User: The target is a BlaI/MecI/CopY family transcriptional regulator from Bacillota.

Target sequence: MEKKEFNDCKNLSECESMIMKTIWDHGEDMSLSDLMEALRTRYGKDYARTTVSTFLLKLYDKGFARTYRKGRNTYICPLKTEEEYRQKLLQEEMDFWYQGRASNLVAALGNGNKISREDIKEIRRILDELDD

Starting binder: SGIAEEVARRARRVIRRRGFKDFHDFLHAAYRRAKERIGPEEAARFIRKMEYVLEYILYPEEPFTEADYATIRALLANPELLSEMLELVREFE

The two are predicted to dock like this:
């Protein structure tokens, strides 16, 4: 079994997911103060510093992030990519709700009438590229 | 407080002599050691408290709120907890 096709990352709680998404979206190592501000503005979560620090130790234990000091500030470095975690989530969702079949997922997306015509064209192009 | 200053003195020495990259690299190692004994939840709470004590002493320019300072004062007034921190730091010497 190829490791590339199987993502065995640990699952994140809802709060842990919000924190990691915020860090991943930042695009570079994120300061703790910027993280706390982003959690407040993005998710309405006004967490105390101690609460965020505890989540970060749990994320460290799960292998998702580590902290370090740079000058007078604490920074967070992600240890896993968002793509790695997204692939894990997608596979689990397909297995649980869609009988492991991507066609079922695509059909469900179409039933909502919320896919733009541009998205449909891009999806079709991607599928065409997967064929030899 | 004498115990807290001793914890900080030893931690600084350990960080320098054992090749830790920085303060947080040491905290992560200490967390892993504590986790083996008391599990991840209690270890996270204990290491967070140690982080506060050490940041207060080693990085006095850290911008703490009044609530943070109240927490730090309570930690500094707890000699049993500080002694546990000292014991953990000494495991790395």
């Amino acid at each position: 079994m190829e490791k590339k096709e199987f993502n065995d990352c640990k699952n994140l709680s809802e709060c842990e997911s919000m924190i990691m998404k915020t860090i991943w979206d930042h695009g570079e190592d994120m300061s703790l103060s910027d993280l706390m501000e982003a959690l407040r503005t993005r998710y309405g979560k006004d967490y105390a510093r101690t609460t965020v620090s505890t989540f970060l130790l749990k994320l460290y234990d799960k292998g998702f992030a580590r902290t370090y000091r740079k000058g007078r500030n604490t920074y967070i470095c992600p240890l896993k990519t968002e793509e790695e975690y997204r692939q894990k989530l997608l596979q689990e969702e397909m297995d649980f709700w869609y009988q492991g079949r991507a066609s079922n997922l695509v059909a469900a997306l179409g039933n909502g009438n919320k896919i733009s015509r541009e998205d449909i064209k891009e999806i079709r192009r991607i599928l065409d590229e997967l064929d030899d | 407080s004498g115990i807290a200053e001793e914890v900080a003195r030893r931690a600084r020495r350990v960080i320098r002599r054992r090749g830790f990259k920085d303060f947080h690299d040491f905290l992560h190692a200490a967390y892993r050691r504590a986790k083996e004994r008391i599990g991840p939840e209690e270890a996270a709470r204990f290491i967070r408290k140690m982080e506060y004590v050490l940041e207060y002493i080693l990085y006095p320019e850290e911008p703490f709120t009044e609530a943070d300072y109240a927490t730090i004062r309570a930690l500094l007034a707890n000699p049993e907890l500080l002694s546990e921190m000292l014991e953990l730091v000494r495991e790395f010497e």

All structures and outcomes here are computed predictions, not laboratory measurements.

What does F23V+Y52L do to the binder?

Expert: It ranks far higher than the start and becomes the running best. In helix 2, V23 rests against target R69, which F23 only grazed. In helix 3, L52 merely brushes target R49 and T50, where Y52 leaned on T50. Binder D22 and D68 also gain contacts with target R69 and R49, respectively. Smaller side chains may let the surfaces settle together, though neither swap can be credited alone.

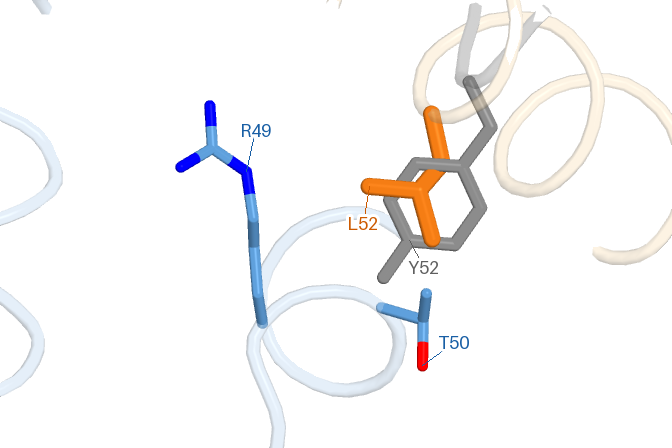
Y52L beside target R49 and T50, with the old side chain gray, the new one orange and target residues blue. Throughout, dashed lines are the polar contacts of just the one model drawn; the text goes by what most predictions agree on, which may be fewer bonds.

User: What about D22N+R37Y on top of that?

Expert: This design scores far below the running best. Loop residue D22 lay against target Y68 and R69 and hydrogen-bonded to the R69 backbone, while R37 in helix 2 had no lasting target contact. The variant cannot be placed reliably, so the contacts do not reveal which swap is responsible.

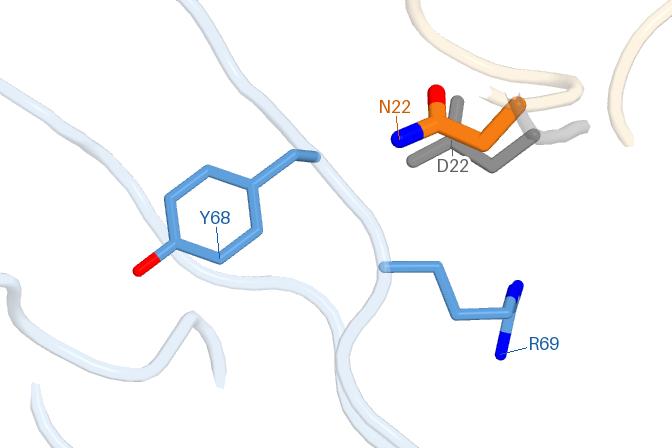
D22N with target Y68 and R69.

User: How does H28W+E55G fare?

Expert: It is predicted to be strongly deleterious. H28 in helix 2 sat against target Y60, R66 and T67, hydrogen-bonding to T67. E55 in helix 3 formed salt bridges with target R49 and R69 and a hydrogen bond with T74. No dependable complex emerges after the swaps. Tryptophan may not fit the histidine's site, and glycine may loosen the helix.

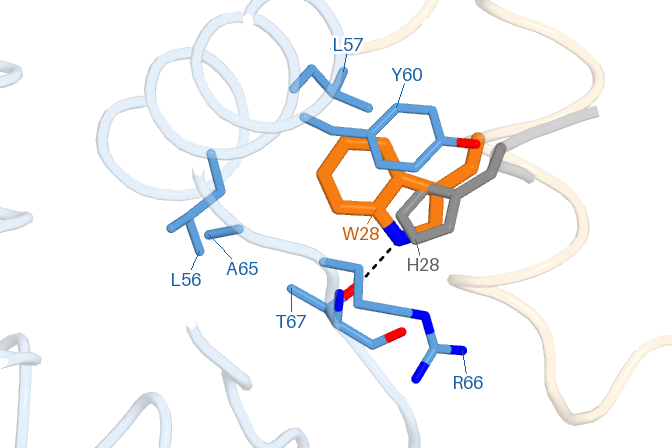
H28W among target L56, L57, Y60, A65, R66 and T67.

User: And I47E+E62P?

Expert: That pair ranks lower than the running best. E47 in helix 3 still touches target L57, but sets a charge against a hydrophobic side chain, probably a poorer match than isoleucine. In the loop, P62 gives up the salt bridges to target R49 and R69. Binder D22, Y31 and A44 also lose contact with target R69, Y60 and L57, respectively.

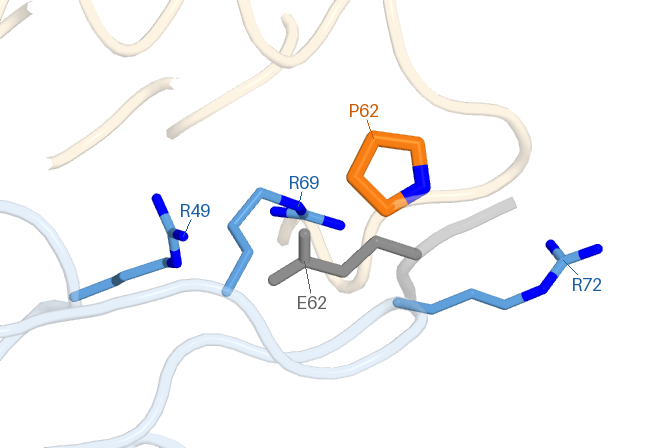
E62P with target R49, R69 and R72.

User: What happens with E61Q+E62D?

Expert: The change is predicted to be neutral, so the running best stays. Q61 only skims target R72, where E61 rested against it. The shorter D62 keeps the salt bridge to target R69 but not to R49, and binder D22 and H24 no longer pack against R69. The loop seems to tolerate some thinning of its contacts.

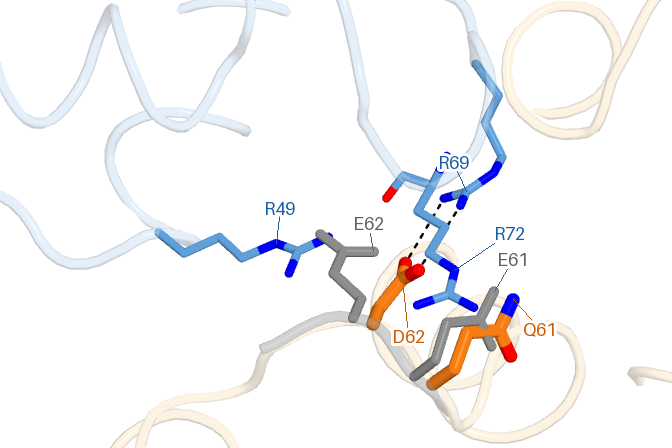
E61Q and E62D near target R49, R69 and R72.

User: Where does K35E+F64D land?

Expert: Far below the running best by the score. K35 in helix 2 formed a salt bridge with target D61, and E35 puts a negative charge beside that acid. Loop residue D64 gains a salt bridge to target R49, which F64 lay against, but binder D22 loses packing with target Y68 and R69, and binder Y31 with target Y60. Charge repulsion is a plausible cause, although it is not isolated.

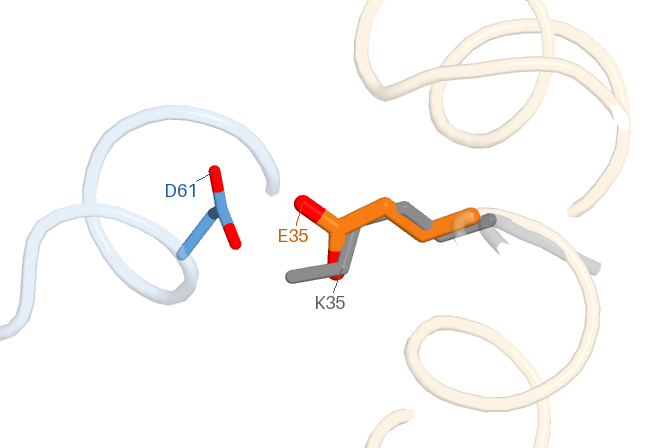
K35E beside target D61.

User: What is the result for R48F+D68K?

Expert: It is greatly inferior by the score. R48 in helix 3 touched target T50 and hydrogen-bonded to T54, while D68 in helix 4 lay against target R49. The new binding arrangement is uncertain. Phenylalanine cannot hydrogen-bond to those threonines, and lysine may be repelled by the arginine.

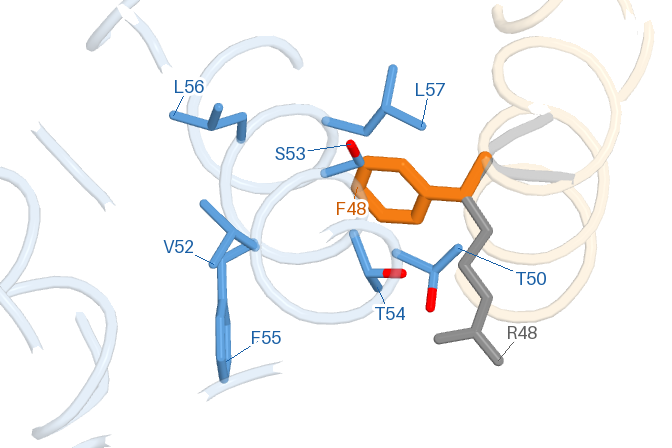
R48F, laid onto the earlier design's pose, near target T50, S53, T54 and L57.

User: How about E62G+F64I?

Expert: It scores about level with the running best and is not carried forward. G62 loses the salt bridges to target R49 and R69 and only grazes R72, while I64 keeps a faint touch on target R49. Those loop salt bridges apparently matter less here than their presence suggests.

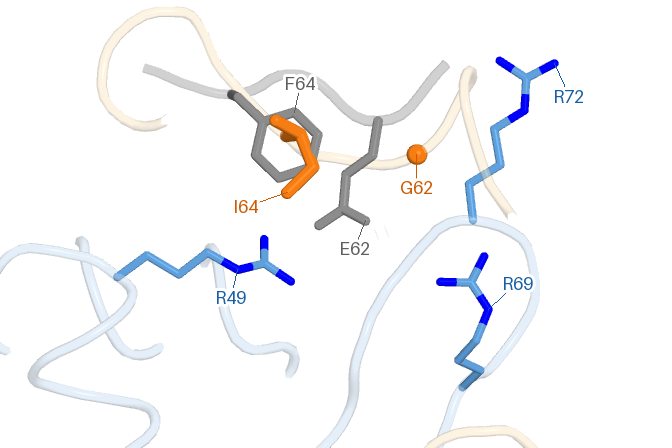
E62G and F64I with target R49, R69 and R72.

User: What does H24P+E62Q do?

Expert: The design ranks far lower. P24 in helix 2 still meets target T67, Y68 and R69, but lacks the histidine's hydrogen bonds to T67 and T74, and binder V23 comes away from R69. Q62 just brushes target R49 and R69. Since the design with G62 tolerates losing those salt bridges, proline is the likelier cause, perhaps by distorting the local backbone.

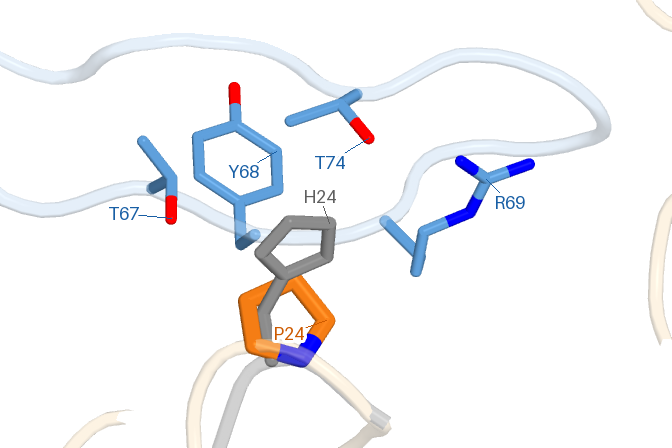
H24P against target T67, Y68, R69 and T74.

User: And E55P+T71I?

Expert: These swaps are predicted to be highly deleterious. They remove the glutamate that bonded to target R49, R69 and T74, and a helix 4 threonine that scarcely reached target T50. There is no trustworthy placement from which to read new contacts, but proline may well disrupt helix 3.

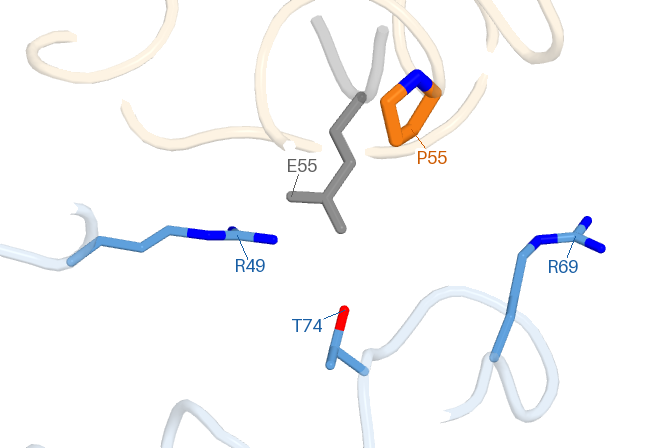
E55P with target R49, R69 and T74.

User: How does D25V+E41R compare?

Expert: It scores far below the running best. D25 in helix 2 was in marginal contact with target R66, and E41 in helix 3 formed a salt bridge with target K58. How the variant docks is unresolved. Both swaps remove an acid facing a basic residue, and one reverses the charge, so a poorer electrostatic match is a reasonable inference.

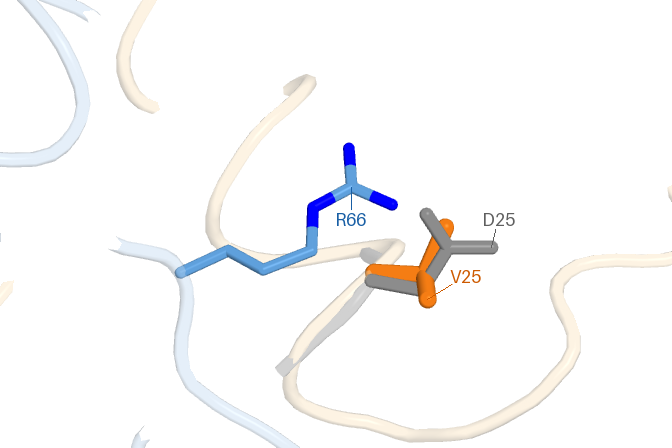
D25V beside target R66.

User: What about R48E+E55L?

Expert: This design is superior by the score and becomes the running best, keeping V23 and L52. In helix 3, E48 lies against target T50 and S53, giving up the arginine's hydrogen bond to T54. L55 trades the glutamate's polar bonds for packing against target R69. Binder H24 gains a hydrogen bond to R69, and binder E62 gains one to target T74, plus packing with R49. Leucine may suit the arginine's hydrocarbon stem while supporting the helix, as glycine and proline would not, but the two swaps share the credit.

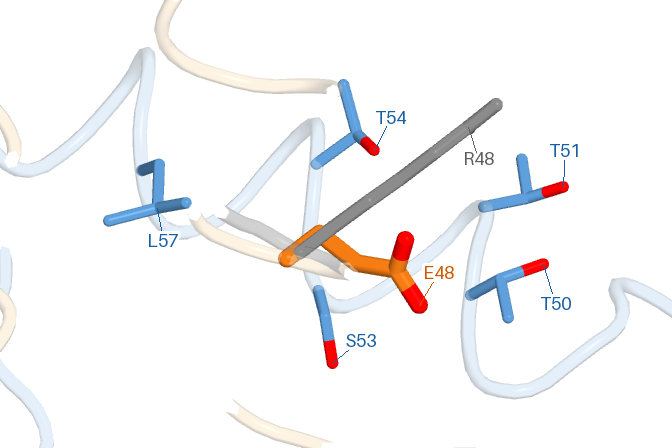
R48E among target T50, T51, S53, T54 and L57.

User: From there, what does H24E+R32M do?

Expert: It ranks about the same, leaving the running best in place. E24 keeps the hydrogen bond to target T67 and the packing along T67, Y68 and R69, but loses the bond to R69. In helix 2, M32 rests on target Y60 where R32 hydrogen-bonded to it. Binder Y31 leaves Y60, and binder E62 loses its newly gained contacts, with little apparent net cost.

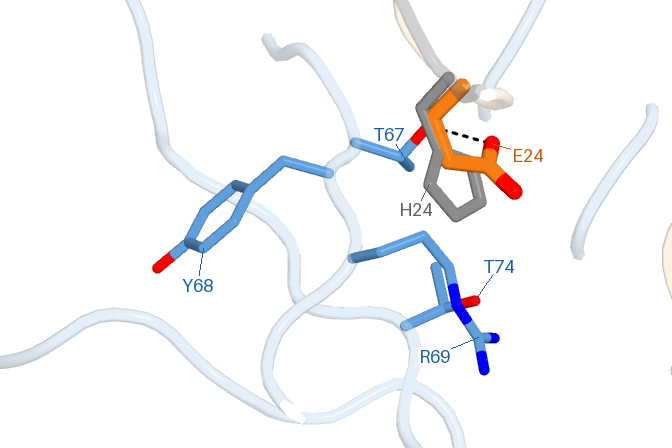
H24E with target T67, Y68, R69 and T74.

User: And H24F+E62D?

Expert: The pair is predicted to be neutral and is not kept. F24 covers target T67, Y68, R69 and T74 without hydrogen bonds, and D62 retains only the salt bridge to R69. Binder E51 gains a hydrogen bond to target S53, while binder H28 loses its bond to T67, and binder V23 and P63 lose packing. Covering the target strand may matter more at position 24 than bonding to it.

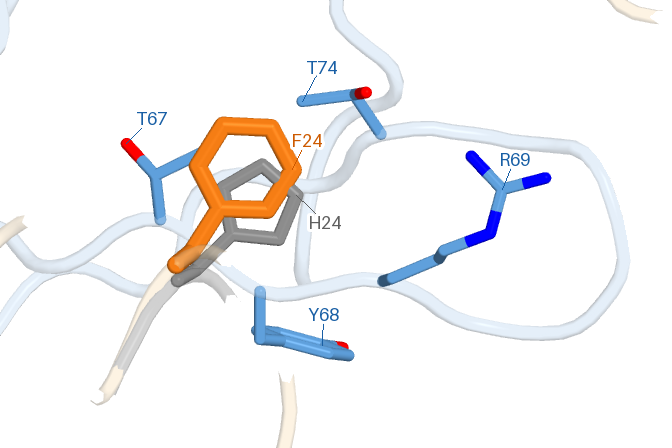
H24F against target T67, Y68, R69 and T74.

User: Where does E48H+E62R rank?

Expert: Far lower than the running best. E48 touched target T50 and S53, and E62 paired with target R49 and R69 and bonded to T74. The variant has no reliable position on the target. An arginine facing those arginines could cost more than simply removing the acid, though H48 may contribute too.

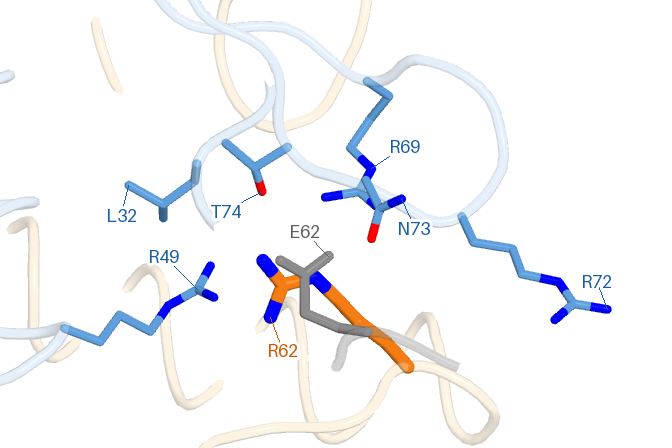
E62R, laid onto the earlier design's pose, near target R49, R69, R72, N73 and T74.

User: What happens with H28L+E62W?

Expert: By the score, it is far inferior. Leucine cannot make the side-chain hydrogen bond from H28 to target T67, and offers no ring to target Y60 and R66. Tryptophan replaces the acid facing target R49 and R69. The modelled complex is too uncertain to show new contacts, but position 62 accepts several other residues, which casts suspicion on H28L.

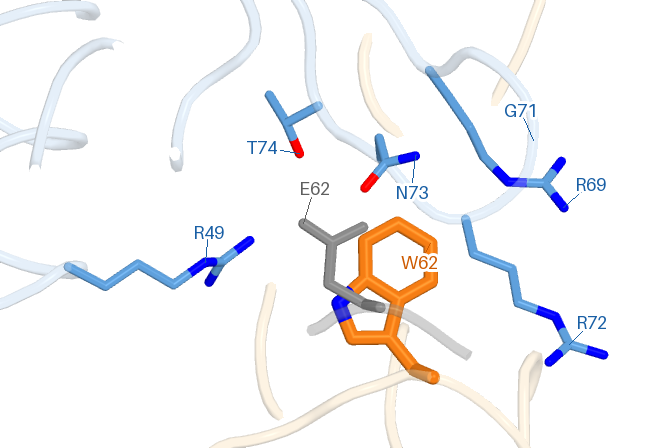
E62W near target R49, R69, R72, N73 and T74.

User: How does V23Y+A44W fare?

Expert: It scores far below the running best. Y23 meets target R69 as valine did, and W44 in helix 3 extends the alanine's contact with target L57 to K58. Binder E51 gains a salt bridge to target R49, but binder E41 loses its bridge to K58. Target R69 also loses packing from binder D22 and the hydrogen bond from H24. Either large ring may crowd its neighbours.

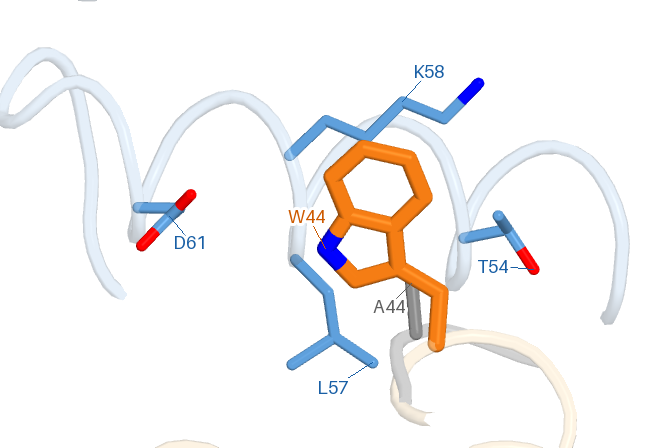
A44W with target T54, L57, K58 and D61.

User: And A44M+E62Y?

Expert: This one ranks level with the running best, which stays. M44 spreads over target T54, L57 and K58. Y62 drops the salt bridges but lies against target N73 and T74, keeping the T74 hydrogen bond. Binder E48, E51 and P63 gain hydrogen bonds, perhaps offsetting the losses. The links from binder E41 to target K58 and binder H24's hydrogen bond to target R69 vanish here too, so their loss alone probably does not explain the result for V23Y+A44W.

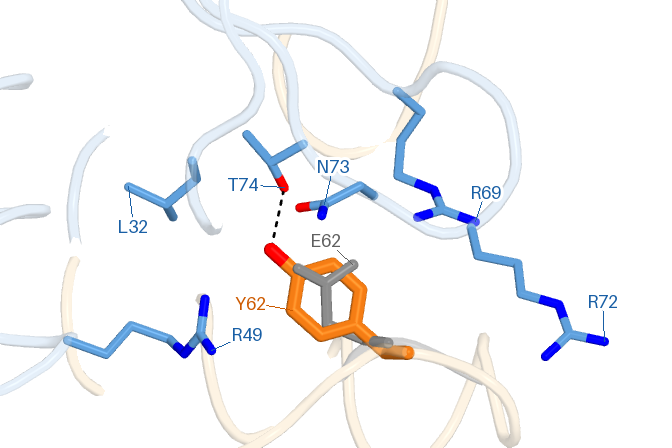
E62Y among target L32, R49, R69, R72, N73 and T74.

User: What does H24V+H28G do?

Expert: It is predicted to be severely deleterious. Together the histidines covered target Y60, R66 through R69 and T74, and both hydrogen-bonded to T67. Without them, no convincing arrangement is found. Valine and glycine offer less surface to that strand and may also destabilize helix 2.

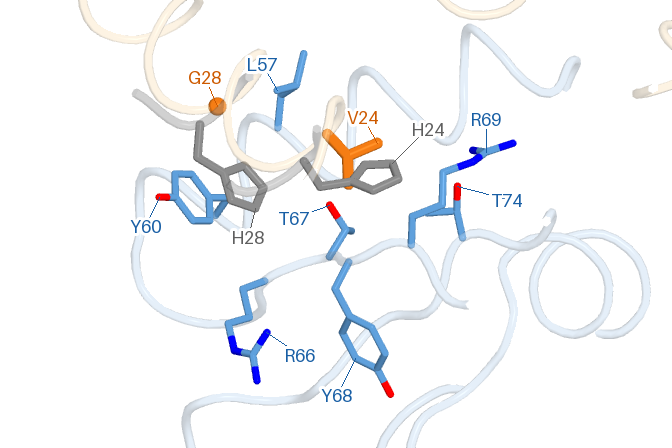
H24V and H28G with target L57, Y60, R66, T67, Y68, R69 and T74.

User: Which design ranks highest overall?

Expert: The one carrying F23V+R48E+Y52L+E55L. It scores far above the start, and its interface is predicted with confidence.

Final sequence: SGIAEEVARRARRVIRRRGFKDVHDFLHAAYRRAKERIGPEEAARFIEKMELVLLYILYPEEPFTEADYATIRALLANPELLSEMLELVREFE

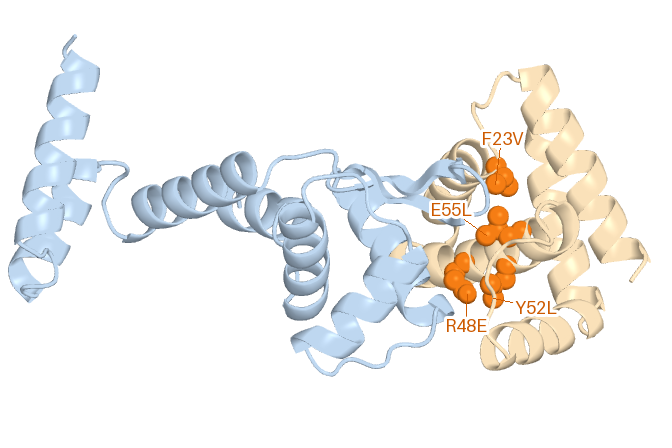
The whole final complex, with the target pale blue, the binder pale orange and side chains that differ from the start as orange spheres.

User: What does this target want from a binder?

Expert: The predictions favor helix 2 lying along the target strand from R66 to R69. Binder H28 looks central, since every design replacing it ranks far lower. Position 24 accepts histidine, glutamate or phenylalanine, with D22 and a compact V23 alongside.

They also favor hydrophobic cover for target L57, from binder Y31, I47 and alanine or methionine at 44. Around that patch, opposite charges face each other: binder K35 with target D61, and binder D25, E41 and D68 with target R66, K58 and R49, respectively. Helix 3 does best with E48 beside target T50 and S53, leucine at 52, and L55 against target R69. The binder loop is more permissive, with aspartate, glycine or tyrosine at 62 appearing in neutral designs.

Because the swaps come in pairs, individual blame is an inference. Still, the predictions favor avoiding proline or glycine in the contacting helices, like charges facing target D61, K58 or the arginines, a charge against target L57, and large rings at binder positions 23 and 44 together.